Student: The target is an antitoxin Xre/MbcA/ParS-like toxin-binding domain-containing protein from Rhodanobacteraceae, possibly just one domain of it.

Its sequence is: MDSGIIRRIVTLAERLEPDRQAVWNWLFNTKIESLDHHAAIELAFAGQGEKVVTMLETALHDETAGHATA

The starting binder, a 125-residue nanobody, is: DVQLVESGGGLVQPGGSLRLSCAASGFTSRYHVLGWFRQAPGKEREFIGAISGNGETLYYAISERGRFTISRDNSKNTLYLQMNSLRPEDTAVYYCAALIFYDDDDGDLIVYLYWGQGTLVTVSS

Computed backbone of the complex, before any changes:
Amino acid sequence: MDSGIIRRIVTLAERLEPDRQAVWNWLFNTKIESLDHHAAIELAFAGQGEKVVTMLETALHDETAGHATA
Amino acid sequence: DVQLVESGGGLVQPGGSLRLSCAASGFTSRYHVLGWFRQAPGKEREFIGAISGNGETLYYAISERGRFTISRDNSKNTLYLQMNSLRPEDTAVYYCAALIFYDDDDGDLIVYLYWGQGTLVTVSS
Repeated sequence: MDSGIIRRIVTLAERLEPDRQAVWNWLFNTKIESLDHHAAIELAFAGQGEKVVTMLETALHDETAGHATA
Repeated sequence: DVQLVESGGGLVQPGGSLRLSCAASGFTSRYHVLGWFRQAPGKEREFIGAISGNGETLYYAISERGRFTISRDNSKNTLYLQMNSLRPEDTAVYYCAALIFYDDDDGDLIVYLYWGQGTLVTVSS
């Protein structure tokens, strides 16, 4: 595990939620249902941070696609 | 100078208990995580659990089944790992880690990851 994946997770999350404090609270405390109820930081420590990256990239794509149709 | 100094490793019999300590120093950010990892011979480093810097939010690896407890002494900035009902497969080098978040002068996020030197735990008859 290295800090690069965690930085990438936070950077992606900030594009969905610009409040940095909320992103940090989410990173540490929010259990992600689609990722078996683990916090993002747990997955990063376990070497599974790419799962969080993929989830965030999918969410950003869906948001962009939604805005584009509006 | 971030320093993480683990202590408390040693030889213990199966079924025994051991308490590891990690003295953490050299950072001022309240946004950090302190955690325990281990690396058994021939295996990749494995996450055990962690605790947030301000808090009382605990994270444990999925594989952990309640034999290990993480705690922190806020007054000493010391992280603990209590290990009970030890088994030979718990033999490993145990590492303390710190993940520390800063904002730089431009408001950009900086993330540092630091490791201690490790402390050896051997569980054997």

What does the site look like?

Tutor: It is mostly helical. The target offers hydrophobic Ile6, Val10, Trp24, Leu27, Phe28, Ile41 and Phe45, alongside polar Arg7, Arg20, Gln21, Asn25 and Asn29. All three of the binder's CDR loops reach it, and framework residues help cover the target's Phe45. Every structure and outcome here is a prediction, with no experimental measurement behind it. Numbering runs sequentially along each chain, without an antibody scheme.

Student: The first step puts leucine in place of Phe101 in the binder's CDR3. What is the net effect on binding?

Tutor: A predicted net gain, so this becomes the running best. Leucine keeps phenylalanine's contacts with the target's Ile6, Trp24 and Phe28, giving up Leu27. The binder's Tyr31 now reaches target Asn25 and Phe28, and its Val33 reaches target Ile41, though its Thr57 and Ile62 lose contacts. A smaller hydrophobic side chain may let neighbouring residues settle better.

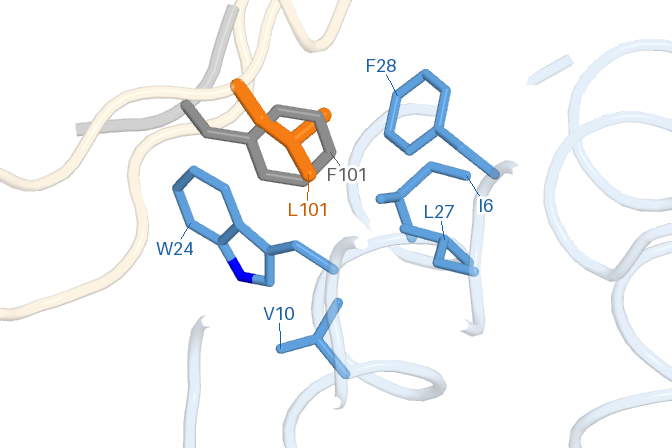
Leucine (orange) in place of Phe101 (gray), with target residues in blue, including Ile6, Trp24 and Phe28. Only one of the repeated predictions is pictured each time, with dashes for its possible hydrogen bonds; the description keeps to bonds found in a majority of the models.

Student: Does isoleucine in place of Tyr31 in CDR1, with tyrosine in place of Gly107 in CDR3, enhance affinity?

Tutor: No, predicted affinity is greatly diminished, and no reliable binding arrangement emerges. In the running best, Tyr31 lies against the target's Trp24 and Phe28 and hydrogen-bonds to its Asn25, while the Gly107 backbone bonds to target Arg20. Isoleucine lacks the ring and hydroxyl, and replacing glycine may distort the loop. Either could be responsible.

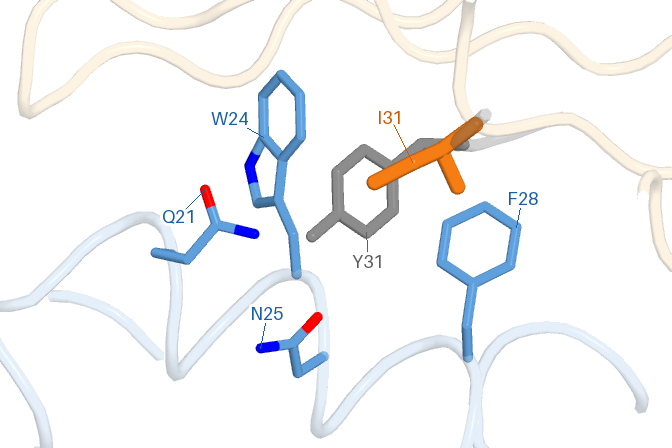
Isoleucine in place of Tyr31, laid onto the earlier design's pose, with target Gln21, Trp24, Asn25 and Phe28.

Student: Verdict on lysine in place of Leu58, in CDR2?

Tutor: Detrimental, by prediction. Both side chains only graze the target's Glu42, and lysine forms no salt bridge despite its opposite charge. The contacts don't explain the loss.

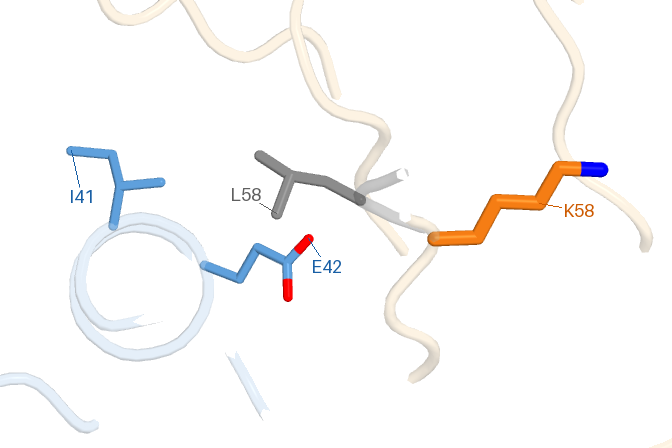
Lysine in place of Leu58, with target Ile41 and Glu42.

Student: What is the net effect of phenylalanine in place of both Ala50, in CDR2, and Gly107?

Tutor: A large predicted loss, with no convincing placement of the binder. Its Ala50 normally sits against target Phe45, where a ring may not fit, and a ring at 107 could disturb the backbone bond to target Arg20. This step cannot separate the two.

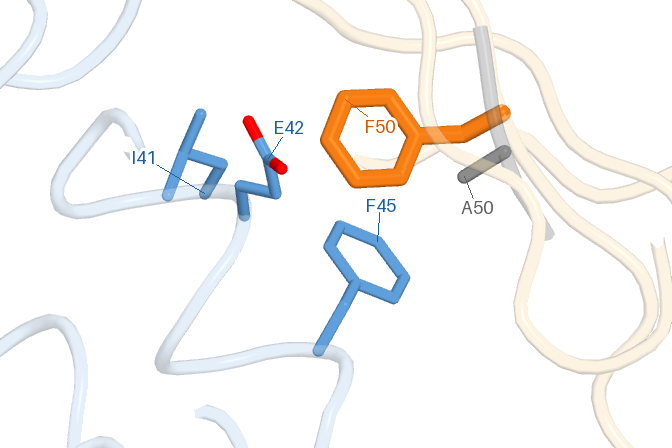
Phenylalanine in place of Ala50, with target Ile41, Glu42 and Phe45.

Student: Is affinity enhanced by asparagine in place of Leu101 and tyrosine in place of Val111, both in CDR3?

Tutor: No, it is predicted to fall sharply, and the new contacts are too uncertain to describe. Leu101 touches the target's Ile6, Trp24 and Phe28, a greasy setting for a polar amide. Val111 meets the target's Ser3 and Ile6, where tyrosine might be too bulky.

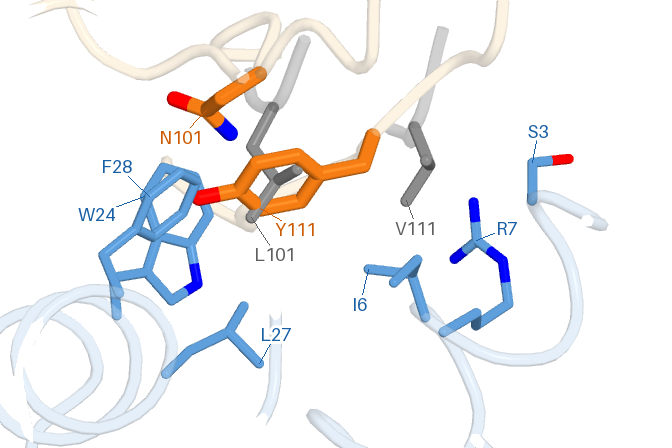
Tyrosine in place of Val111 and asparagine in place of Leu101, laid onto the earlier design's pose, with target Ser3, Ile6, Trp24 and Phe28.

Student: Verdict on tyrosine in place of His32 in CDR1, plus aspartate in place of Leu113 in CDR3?

Tutor: Neutral in the prediction, so the running best stays. Either residue at 32 only brushes target Phe28. Aspartate retains leucine's contact with target Met1, which the binder's Ala97 and Leu99 now also touch. The edits may each matter little, or they may cancel.

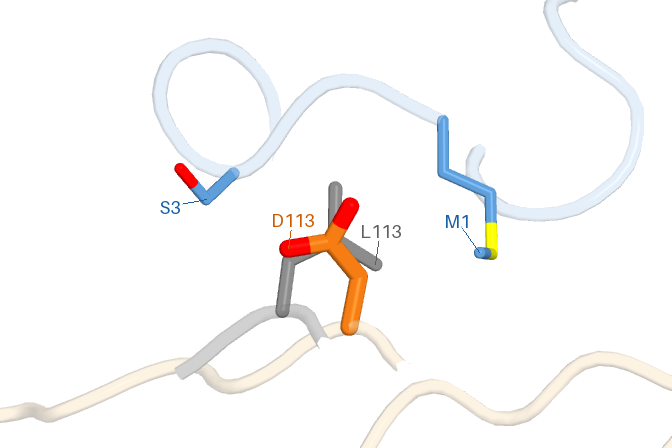
Aspartate in place of Leu113, with target Met1 and Ser3.

Student: What is the net effect of isoleucine in place of Tyr31 with phenylalanine in place of Leu109, in CDR3?

Tutor: A large computed loss, without a dependable model of the complex. Leu109 rests against the target's Arg7, Val10 and Trp24, and a ring may crowd them. Both variants carrying Ile31 fare badly, which suggests Tyr31 matters, though neither isolates it.

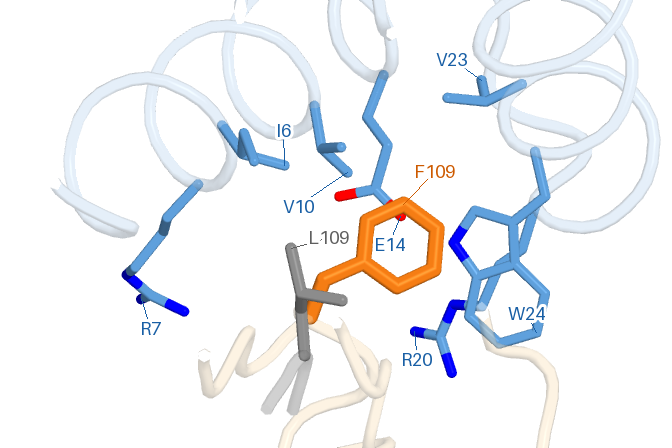
Phenylalanine in place of Leu109, with target residues including Arg7, Val10 and Trp24.

Student: Does glutamine in place of Tyr31, with lysine in place of Ala50, enhance affinity?

Tutor: No, modelled affinity is much diminished. Glutamine still touches the target's Trp24 and Phe28, and bonds to its Gln21 instead of Asn25. Lysine trades alanine's contact with target Phe45 for a hydrogen bond to the target's Phe28 backbone. These bonds may not repay losing a ring and bringing a charge near hydrophobic surface.

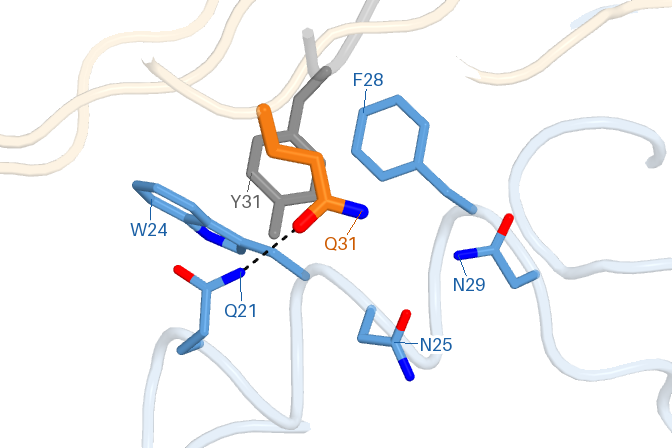
Glutamine in place of Tyr31, with target Gln21, Trp24, Asn25 and Phe28.

Student: Verdict on asparagine in place of Thr57 in CDR2, with aspartate in place of Leu113?

Tutor: Predicted to be detrimental. Thr57 hardly engages the target, whereas asparagine meets its Phe28 and hydrogen-bonds to its Asn29. Asp113 keeps target Met1 and adds a bond to target Ser3. However, the binder shifts, and its Tyr31 loses target Asn25 and Phe28. The rearrangement may cost more than the new contacts provide.

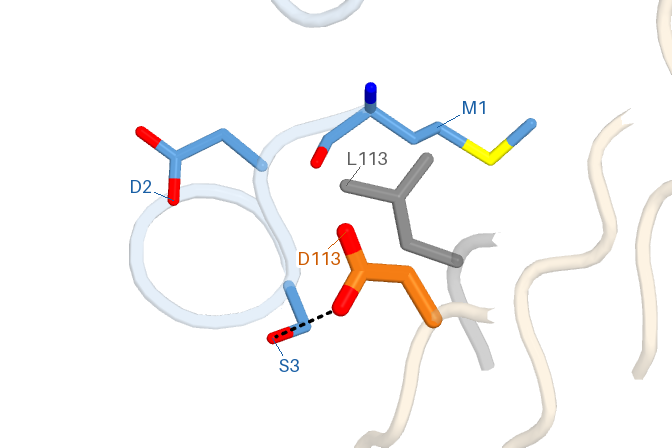
Aspartate in place of Leu113, with target Met1, Asp2 and Ser3.

Student: What is the net effect of tyrosine in place of His32 with asparagine in place of Tyr112, in CDR3?

Tutor: A predicted net gain, and both edits join Leu101 in the running best. Direct contacts don't explain it: position 32 still only skims target Phe28, and neither residue at 112 holds a lasting contact. The effect may be indirect, since the binder's Ser52 and Thr57 now hydrogen-bond to target Asn29. Its Tyr31 also settles against target Gln21, while some contacts go, including Tyr31's bond to target Asn25.

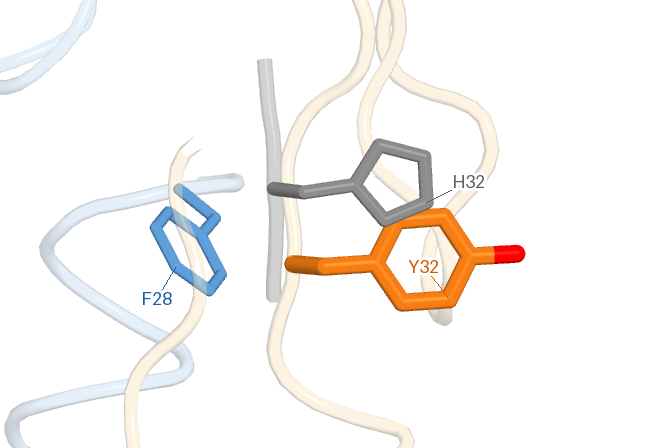
Tyrosine in place of His32, with target Phe28.

Student: Does putting histidine back in place of Tyr32 enhance affinity over this running best?

Tutor: No, predicted affinity is diminished. Contact with target Phe28 stays marginal, but the binder's Ser52 loses its bond to target Asn29, and its Thr57 and Tyr59 lose some packing. This isolates Tyr32 as helpful when Asn112 is present, perhaps by shaping the loops.

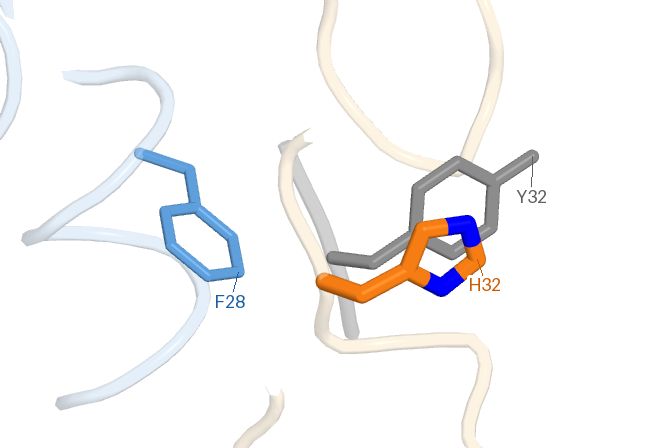
Histidine in place of Tyr32, with target Phe28.

Student: Verdict on leucine in place of Ser52 and threonine in place of Asn54, both in CDR2?

Tutor: Strongly detrimental, as computed. Leucine reaches target Phe28 but cannot make serine's hydrogen bond to target Asn29, which position 54 scarcely reaches either way. The binder's Thr57 also loses Asn29, and its Tyr59 loses a bond to the target's Phe28 backbone. The pair appears to disrupt a useful polar network.

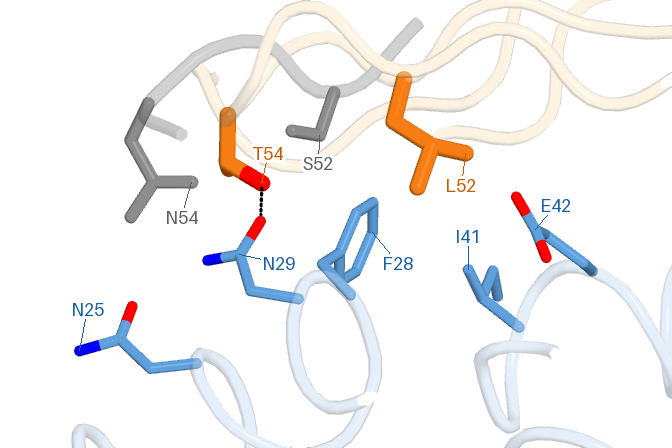
Leucine in place of Ser52 and threonine in place of Asn54, with target residues including Phe28 and Asn29.

Student: What is the net effect of glutamine in place of Asp103, in CDR3?

Tutor: A large predicted loss. Aspartate forms a salt bridge with target Arg20 and lies against target Trp24, while uncharged glutamine makes only glancing contact with either. The binder's hold on target Asn29 also loosens. As this edit comes alone, it suggests that pairing with Arg20's charge matters.

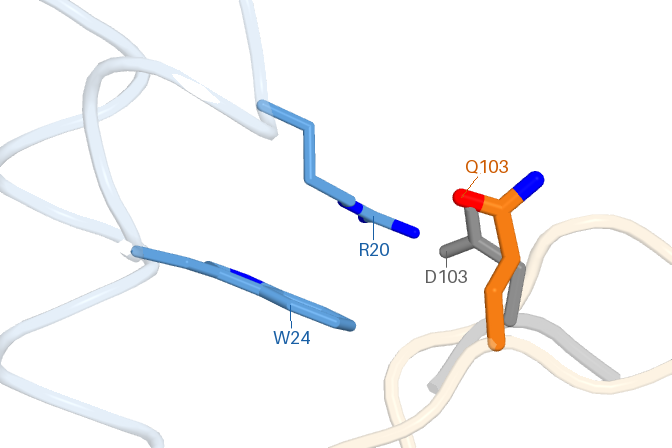
Glutamine in place of Asp103, with target Arg20 and Trp24.

Student: Does phenylalanine in place of Val33, in CDR1, enhance affinity?

Tutor: No, expected affinity is greatly diminished. The ring keeps valine's contacts with the target's Phe28 and Phe45 and adds Ile41, but the bond from binder Ser52 to target Asn29 disappears. Extra bulk probably strains the fit even as it touches more surface.

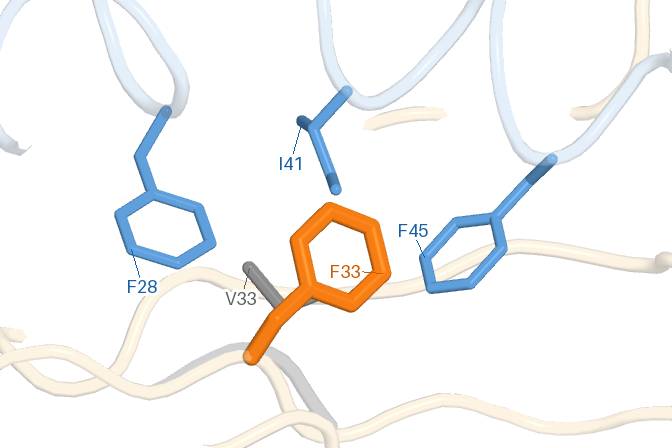
Phenylalanine in place of Val33, with target Phe28, Ile41 and Phe45.

Student: Verdict on valine in place of Leu101?

Tutor: Strongly detrimental in the prediction. Leucine spans the target's Trp24 and Phe28, while the shorter valine reaches only Trp24, and contacts with target Asn29 thin out. Since leucine also outperforms phenylalanine, this position seems to favor an intermediate size.

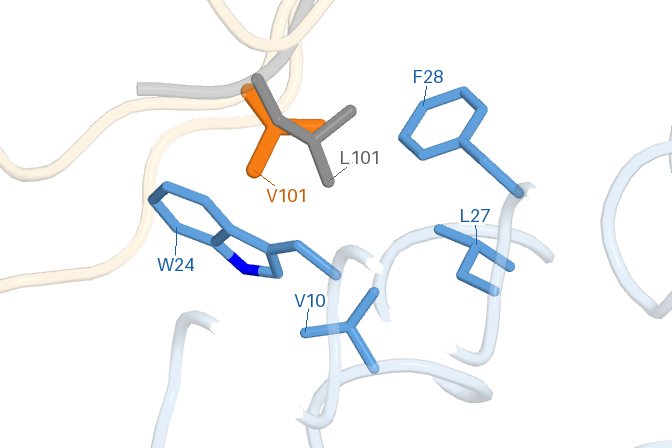
Valine in place of Leu101, with target Val10, Trp24, Leu27 and Phe28.

Student: What is the net effect of glutamate in place of Asp108 and phenylalanine in place of Leu109, both in CDR3?

Tutor: A modelled net loss. Either acid at 108 stays on the fringe of target Arg20. Phenylalanine preserves the backbone bond to target Arg7 and the contacts with target Val10 and Trp24, and adds packing against Arg7. The binder's Phe37 loses target Met1, but these changes offer no clear explanation.

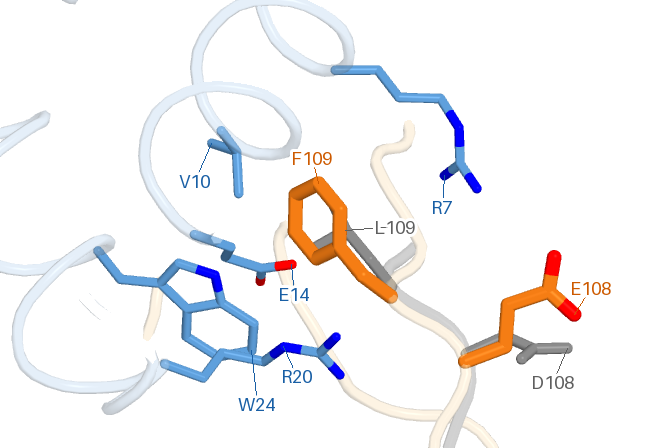
Phenylalanine in place of Leu109 and glutamate in place of Asp108, with target Arg7, Val10, Arg20 and Trp24.

Student: Does isoleucine in place of Tyr32 enhance affinity?

Tutor: No, computed affinity is diminished. Like tyrosine, isoleucine only grazes target Phe28, yet the binder moves. Its Tyr31 trades packing on target Gln21 for Asn25, and its Val33 trades target Phe28 for Ile41. Position 32 again seems to act through other residues.

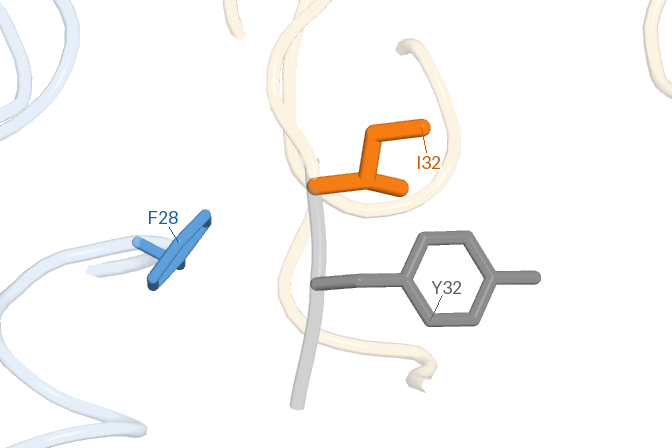
Isoleucine in place of Tyr32, with target Phe28.

Student: Which design is best overall?

Tutor: The one with leucine in place of Phe101, tyrosine in place of His32 and asparagine in place of Tyr112. It is predicted to bind far better than the start, with moderate confidence in the modelled interface.

Its sequence is: DVQLVESGGGLVQPGGSLRLSCAASGFTSRYYVLGWFRQAPGKEREFIGAISGNGETLYYAISERGRFTISRDNSKNTLYLQMNSLRPEDTAVYYCAALILYDDDDGDLIVNLYWGQGTLVTVSS

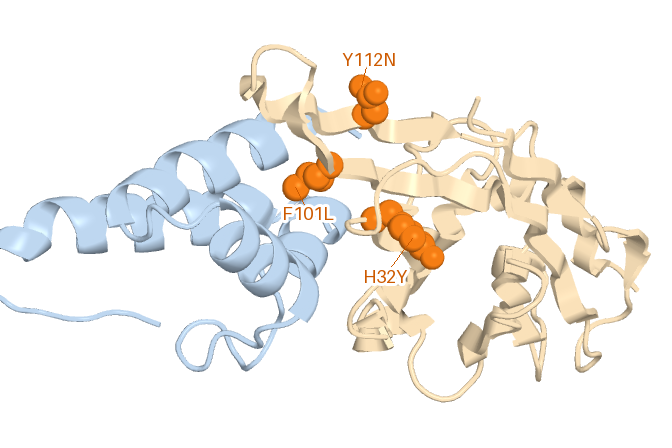
The whole final complex, with the target pale blue, the binder pale orange and the side chains that differ from the start as orange spheres.

Student: So what does this target want from a binder?

Tutor: The predictions favor closely fitted hydrophobic side chains. Binder Leu101 and Tyr31 cover the target's Trp24 and Phe28, while compact Val33 and Ala50 meet its Phe45. The binder's Phe37, Phe47 and Leu99 also contact that ring, and its Tyr59 lies across target Phe28 and Ile41, though no step tests those positions.

They also favor specific polar partners: a negative charge at binder 103 for target Arg20, backbone bonds from binder Gly107 and Leu109 to target Arg20 and Arg7, and small hydroxyl side chains at binder 52 and 57 for target Asn29. Tyrosine is preferred at binder 32, alongside Asn112, despite little direct contact.

On the binder, they argue against a bulky ring at 33, a shorter side chain at 101 and losing the charge at 103. With less certainty, because those edits come in pairs, they also discourage replacing Tyr31 or enlarging positions 50, 52, 107 and 109.